# A helical minibinder against a Micrococcales ester cyclase

The starting design is an 80-residue minibinder of four helices. It lays helices 2 and 3 against its target, an ester cyclase from Micrococcales, and reaches a target loop with the start of helix 4.

Target sequence: METAEKAVVRRFYEIAGRPEDLDEVVAPDLKGHAGAGSDLAELKASLASFLVPFPDLTPELRYLVQEDDLVSVWLTYTATHQADFAGVPASGRRVKFAEWDLMRVRDGKIVEITQYCDLFTIMSQIGALPTAAPA

Starting binder: SEEERKELKEKIRRYIEKLKDYVEKEDDDEKVLGAKIFISHLEELLDAVEKGIIELKTAISLLKYILKSDRNIKKLLTSN

This is the structural model for those sequences.
């Protein structure tokens, strides 16, 4: 039987394509780190801005590992590059890249999140770097 | 230009140095982990610029994107 904490985390990814709905699973006093921004407002803005070049962003959760109230998530995203990303115009290319997230869950809500996104795989796949094959 | 590229590399190196100093002095594990992720991204960017495998304009845009992702880190790196 899956833990309540893992269920909250899975729900986060189910609704992340609608950042305005994140309050369902994310605490209003969220503390964010690295790619997640510093707080809930920044997390919502970051996700919303990422969906502009990648509107069909689709998560595939690979592993959820839990210790106490911490859930570590390893996932793959796929998407189509459809608008400017980091100064690179829409290429129409498919991307597939890894993300690792660490989330603390308390009282049914995510209260802290650290996010690592494999930015250089994205940049390579959209044609900004010569050293990797497209997705 | 070659001058702009040199200036970009020096800026990235300075940011990495500031973050390494921050990591050394900070006791909060989650803040340290977050800073280490930024160091990793900046080191990859610096390597790409040094090897000439990323266009200068793209590298500048990517640096701005990296800095935008965390207001606290951005403030740390750009304030004095």
């Amino acid at each position: 039987m899956e833990t309540a904490e893992k269920a909250v985390v899975r729900r986060f990814y189910e609704i992340a394509g609608r950042p305005e709905d994140l309050d369902e699973v994310v605490a209003p006093d969220l503390k964010g780190h690295a790619g997640a921004g510093s707080d809930l407002a920044e997390l919502k803005a970051s996700l919303a801005s990422f969906l502009v070049p990648f509107p069909d962003l689709t998560p595939e959760l690979r592993y959820l590992v839990q210790e106490d109230d911490l859930v570590s998530v390893w996932l793959t995203y796929t998407a189509t590059h459809q608008a400017d990303f980091a100064g690179v115009p829409a290429s129409g290319r498919r991307v597939k890249f890894a993300e690792w997230d660490l989330m603390r869950v308390r009282d049914g809500k995510i209260v802290e999140i650290t996010q690592y996104c494999d930015l250089f795989t994205i940049m390579s796949q959209i044609g900004a770097l010569p050293t990797a094959a497209p997705a | 230009s070659e001058e702009e590229r040199k200036e970009l590399k020096e800026k990235i190196r300075r940011y990495i140095e500031k973050l390494k100093d921050y990591v050394e002095k900070e006791d909060d594990d989650e803040k340290v982990l977050g800073a280490k992720i930024f160091i990793s991204h900046l080191e990859e960017l610096l390597d790409a610029v040094e090897k000439g495998i990323i266009e200068l304009k793209t590298a500048i845009s990517l640096l701005k994107y990296i800095l935008k992702s965390d207001r606290n880190i951005k403030k740390l790196l750009t304030s004095n």

Along binder helix 2, I37 and F38 rest on target A34, while H41, E44 and L45 cover target Y116, L119 and F120. From helix 3, L62 and Y65 meet target F85, L119, F120 and M123. Binder R71 forms salt bridges with target D39 and E42.

All structures and outcomes here come from prediction, not from measurement. Each mutant is built on and compared with the best design so far, called the incumbent.

## Helix 2 and its neighbors

The replacement G34T is computed to be strongly unfavorable. Binder G34, in helix 2, only grazes target H33, A34 and T114, and with threonine there the binder cannot be placed reliably. The helix probably lies too close to the target here to admit a branched side chain.

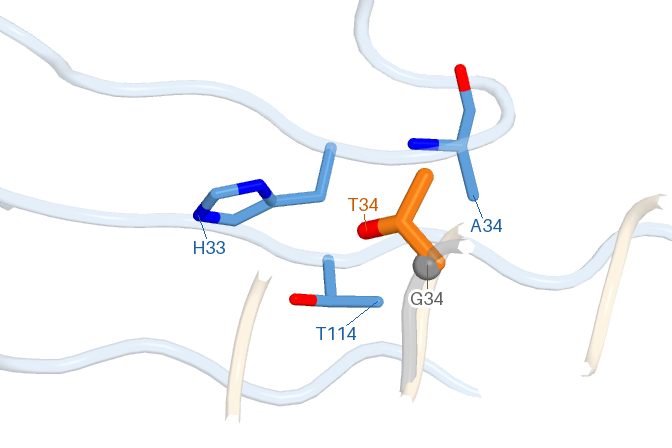
G34T, laid onto the earlier design's pose, with the old residue in gray, the new in orange, and target H33, A34 and T114 in blue. Each close-up shows one of several predicted models, with close polar atoms joined by dashes; a bond that most other predictions lack is treated as absent in the text.

A mutant combining G34W, H41D and S61H is also computed to be strongly unfavorable. In the incumbent, H41 lies against target Y116 and L119, and S61 against target A86; the mutant gives no dependable pose for comparison. A bulky tryptophan would fit the idea of crowding at position 34, but the other replacements may contribute.

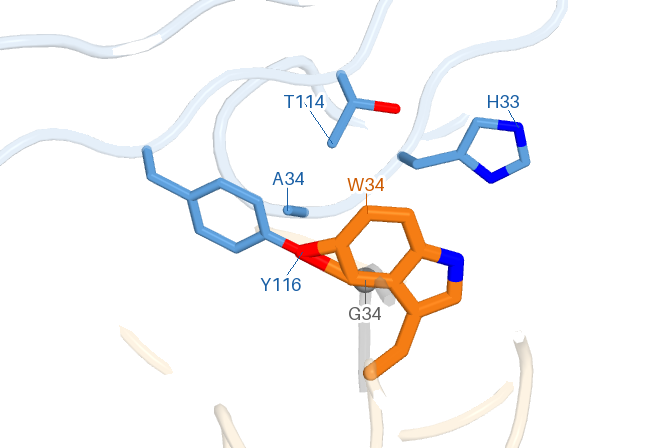
G34W with target H33, A34, T114 and Y116.

A48Y, further along helix 2, is computed to be favorable and enters the incumbent. Alanine scarcely reaches target F120, whereas tyrosine sits against both F120 and L129. The ring likely helps by covering hydrophobic surface that a methyl group leaves open. The gain comes even though binder D70 now lies near the similarly charged target E42.

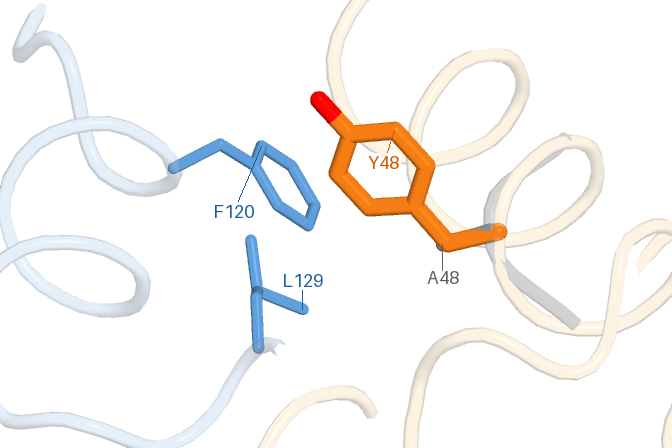
A48Y with target F120 and L129.

For E44R the computed effect is neutral, so the incumbent keeps glutamate. Both side chains lean on target F120. That contact may rely on the methylene groups they share, with little regard for the charge at the tip.

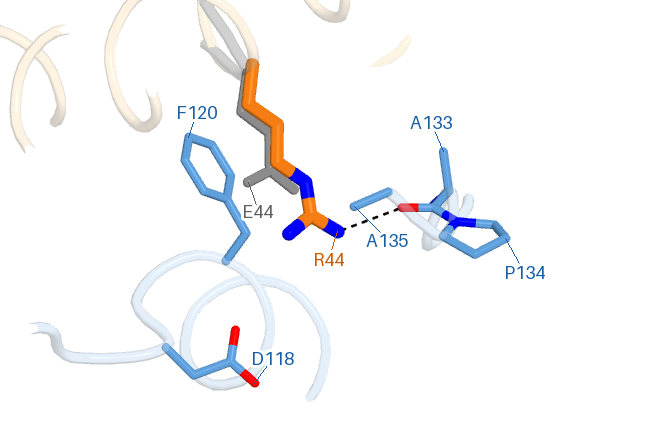
E44R with target D118, F120, A133, P134 and A135.

Together, I53Y, S61L and L62F are computed to be highly unfavorable. In the binder loop after helix 2, I53 rests on target P130, while tyrosine merely brushes that residue and its neighbors. In helix 3, position 61 moves from target A86 to G87, and F62 adds target L119 to leucine's contacts with F120 and M123. The larger side chains may fit poorly, but no single one can be blamed.

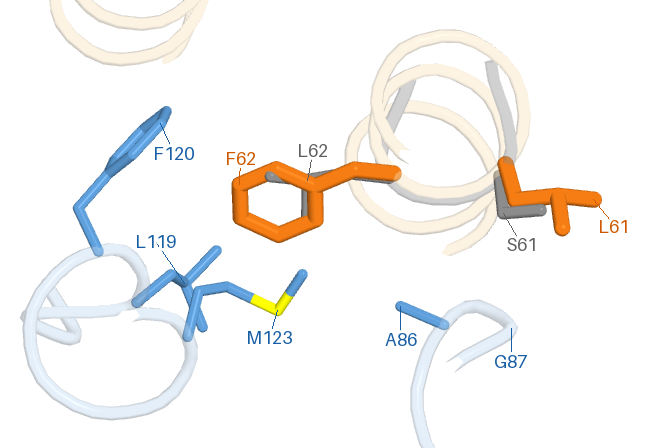
L62F and S61L with target A86, G87, L119, F120 and M123.

## The target's strands and the binder's flanking helices

Near the start of helix 2, E30W is computed to be favorable and is carried forward. Glutamate touches target H33 and E112 and forms a salt bridge with R104, but its charge sits close to that of E112. Tryptophan spreads across target H33, L70, L102, M103, R104, E112, I113 and T114. Covering these strands and removing the repulsion plausibly outweigh the lost salt bridge. Elsewhere, binder S40 gains a hydrogen bond to target Y116, and binder L33 leaves target W100.

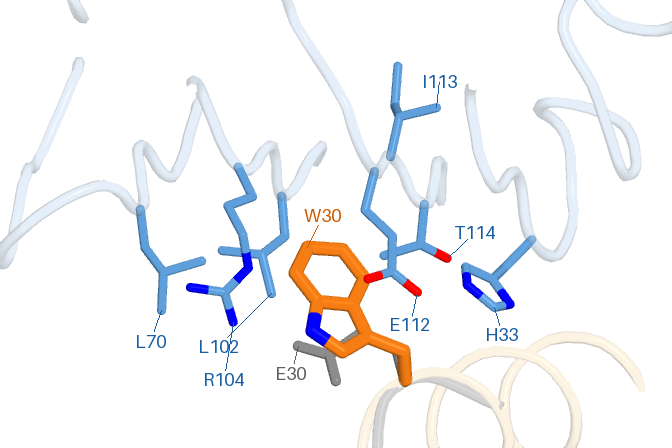
E30W with target H33, L70, L102, R104, E112, I113 and T114.

T58I, in helix 3, is computed to be neutral and is not adopted. Threonine skims target A86, V88, M123 and A128, and isoleucine settles against V88 and A128. Closer hydrophobic contact does not by itself guarantee a better prediction.

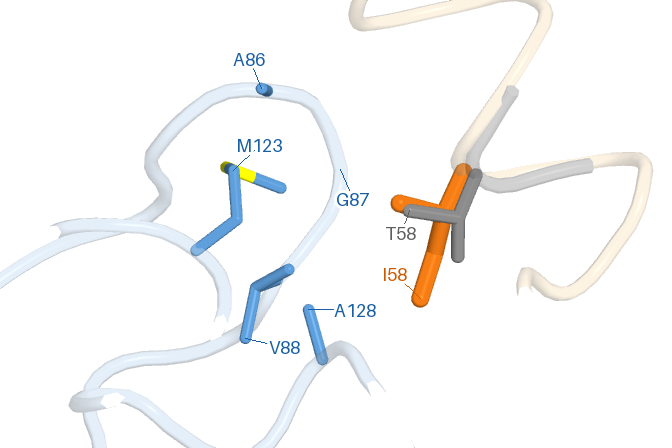
T58I with target A86, G87, V88, M123 and A128.

The computed result for E10A is likewise neutral, leaving the incumbent as it is. This position is in helix 1, where neither glutamate nor alanine keeps any consistent contact with the target.

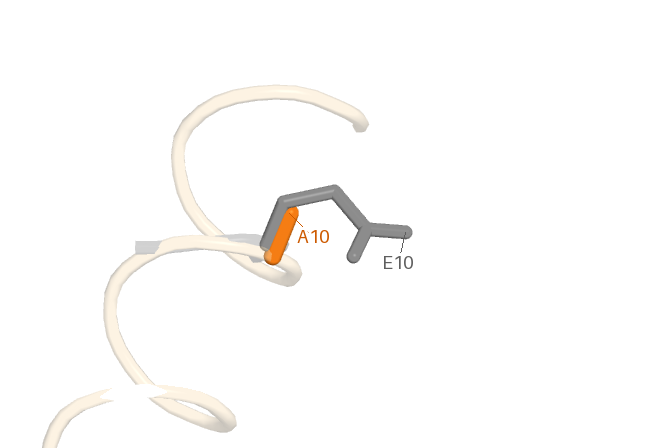
E10A, with no target residue near enough to draw.

## The central face and the approach to helix 4

The helix 2 replacements L33F, E44K and L45H are jointly computed to be unfavorable. Their partners do not change: target T114 for position 33, and target F120 for positions 44 and 45. Binder S40 does lose its hydrogen bond to target Y116. A polar histidine may suit F120 less well than leucine does, but these contacts do not settle the cause.

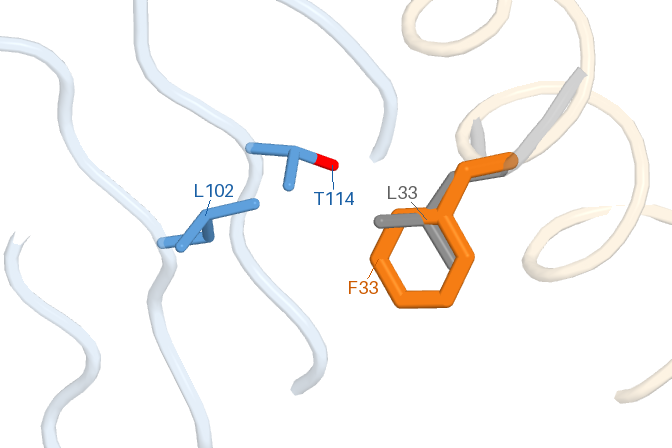
L33F with target L102 and T114.

Combining E44L, L62R and R71K is computed to be very unfavorable, and no trustworthy pose results. In the incumbent, E44 touches target F120, and L62 nestles among target A86, L119, F120 and M123. Binder R71 makes hydrogen bonds and salt bridges across target S38, D39 and E42. Arginine at 62 would bring charge into a hydrophobic patch, and lysine at 71 might not reproduce the polar network; this mutant cannot separate those effects.

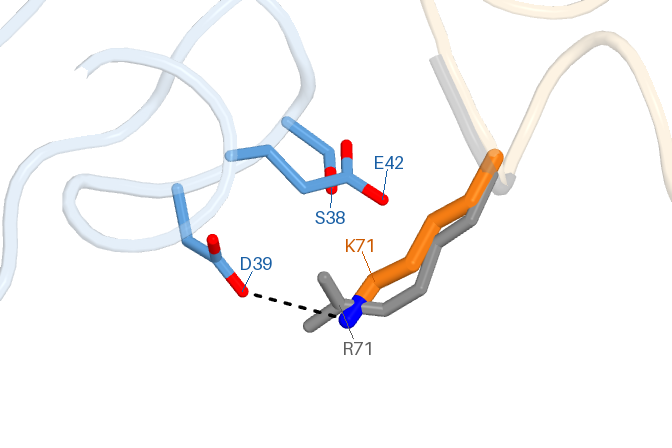
R71K with target S38, D39 and E42.

F38D alone is computed to be strongly unfavorable. Phenylalanine on helix 2 lies against target A34, which aspartate hardly reaches. The binder also shifts, separating its W30 from target R104, its S40 from target Y116 and its I54 from target L129. The ring therefore seems to help seat the whole helix, in a way that a short, charged side chain cannot.

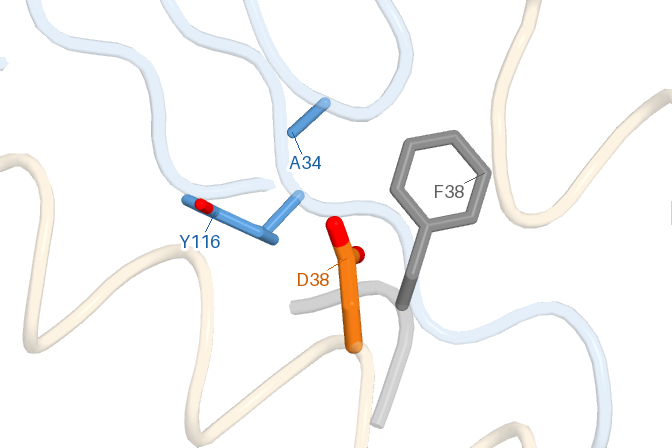
F38D with target A34 and Y116.

With K68S, the computed outcome is essentially unchanged, and lysine stays. Although it adjoins binder S69, which hydrogen-bonds to the target, this helix 3 position makes no lasting contact with either side chain.

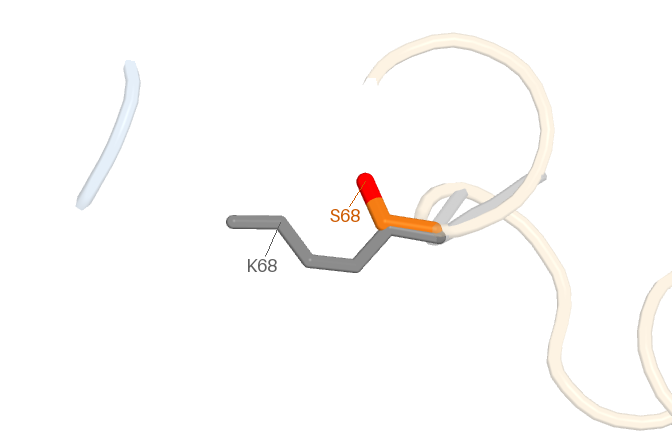
K68S, with no target residue within drawing distance.

## Helix 3 and its surroundings

The mutant carrying K9I, I53Q and T58I is computed to be favorable, and all three replacements join the incumbent. Position 9, in helix 1, has no regular target contact before or after. Glutamine at 53 rests on target P130 as isoleucine did, and I58 again firms up contact with target V88 and A128. Since T58I alone is neutral, the gain seems to need at least one of its companions, but the contacts do not show why.

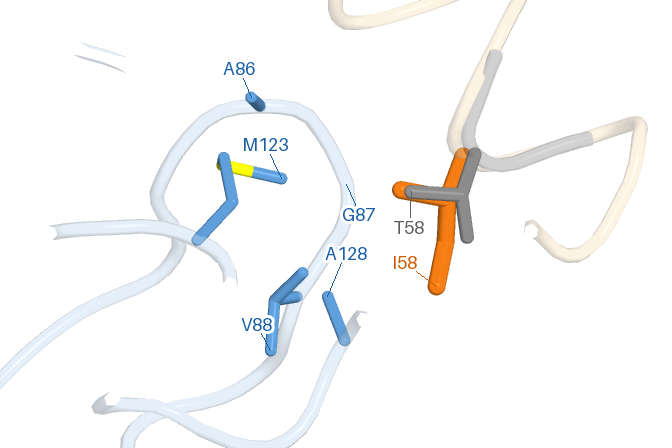
T58I with target A86, G87, V88, M123 and A128.

On its own, L62R is computed to be highly unfavorable. Arginine still reaches target L119, F120 and M123, but gives up A86. Binder I66 also loses target L119, and binder S69 loses its hydrogen bond to the backbone of target A34. The likely cost is burying a charge among nonpolar side chains, which could also account for the earlier mutant containing L62R.

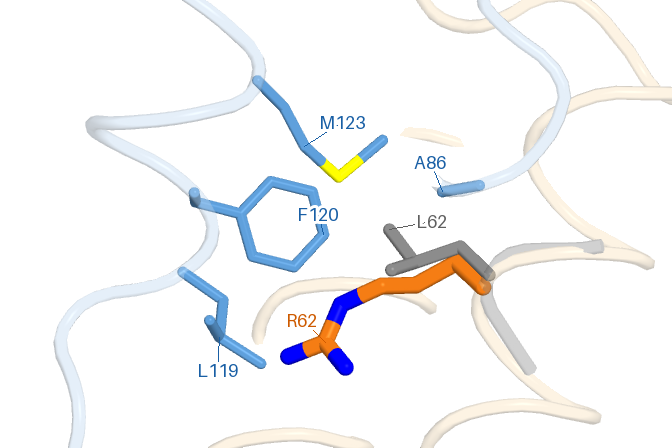
L62R with target A86, L119, F120 and M123.

## The start of helix 2

K31Y is computed to be neutral and is not retained. Tyrosine lies against target H33, which lysine only brushes. Farther away, binder D70 gains contact with target S38 while binder R71 loses a hydrogen bond to it, so the rearrangements bring no evident net benefit.

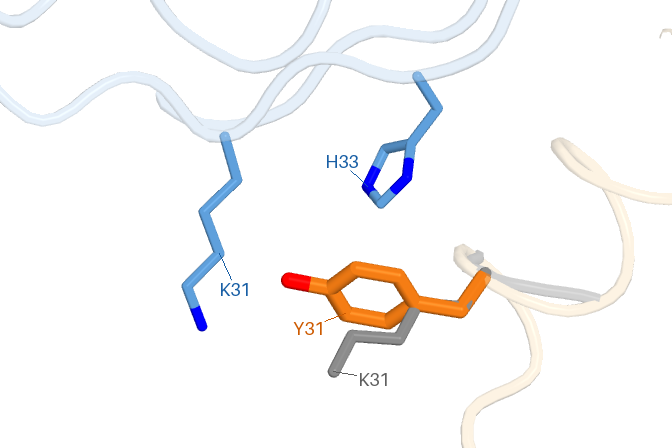
Binder K31Y with the target's own K31 and H33.

The computed effect of L33E is neutral as well, and the incumbent keeps leucine. Glutamate gives up the contact with target T114, and the hydrogen bond from binder S40 to target Y116 disappears. Neither interaction appears essential, which makes that bond a weak explanation for the result with L33F, E44K and L45H.

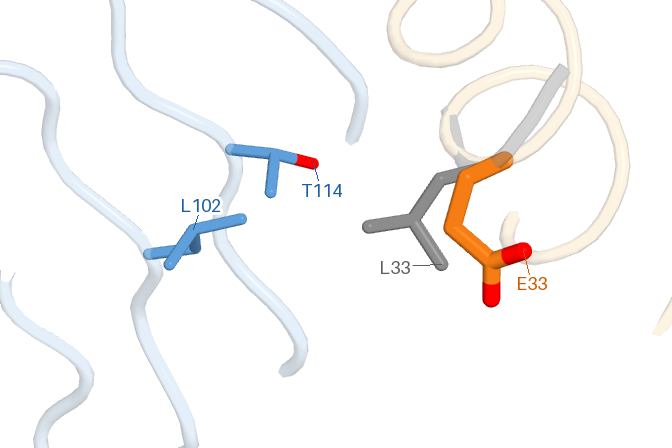
L33E with target L102 and T114.

W30F is computed to be about even with the incumbent, so tryptophan remains. Phenylalanine keeps all of tryptophan's target partners except M103. Among other adjustments, binder L33 gains target L102, and target L119 trades binder L62 for H41. The smaller aromatic ring seems sufficient to cover these strands.

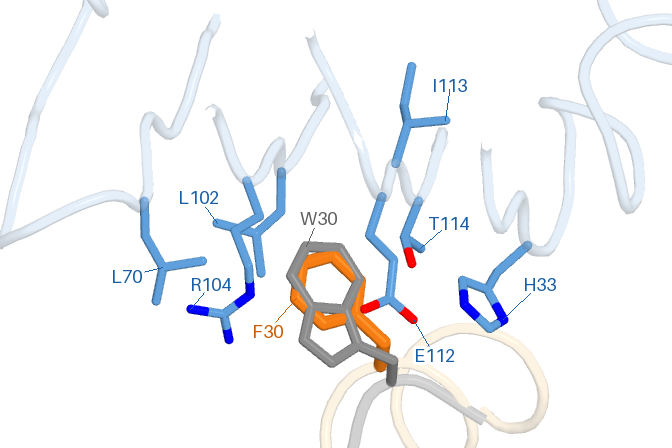
W30F with target H33, L70, L102, R104, E112, I113 and T114.

## The whole interface

The best design overall carries K9I, E30W, A48Y, I53Q and T58I. It is computed to be far more favorable than the start, and its interface is predicted with confidence.

Final binder: SEEERKELIEKIRRYIEKLKDYVEKEDDDWKVLGAKIFISHLEELLDYVEKGQIELKIAISLLKYILKSDRNIKKLLTSN

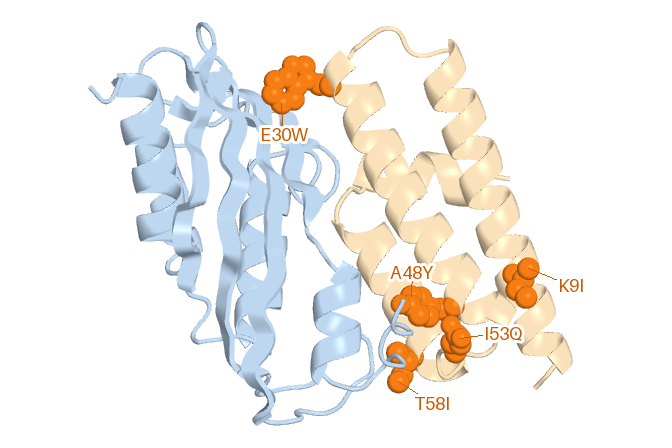
The final complex, with the target in pale blue, the binder in pale orange, and side chains that differ from the start as orange spheres.

The predictions favor aromatic side chains toward both ends of binder helix 2: tryptophan or phenylalanine at 30, over the target's strands, and tyrosine at 48, against target F120 and L129. Between them, they favor glycine at 34 and phenylalanine at 38, both beside target A34. On helix 3, leucine at 62 suits the hydrophobic patch of target L119, F120 and M123.

The best design also keeps L45 on target F120 and R71 paired with target D39 and E42, although neither is tested alone. Its I9, Q53 and I58 are supported only as a set. Binder positions 10, 31, 33, 44 and 68 tolerate the single replacements tried. Above all, the predictions favor avoiding added bulk at 34 and charged side chains in place of the nonpolar ones at 38 and 62.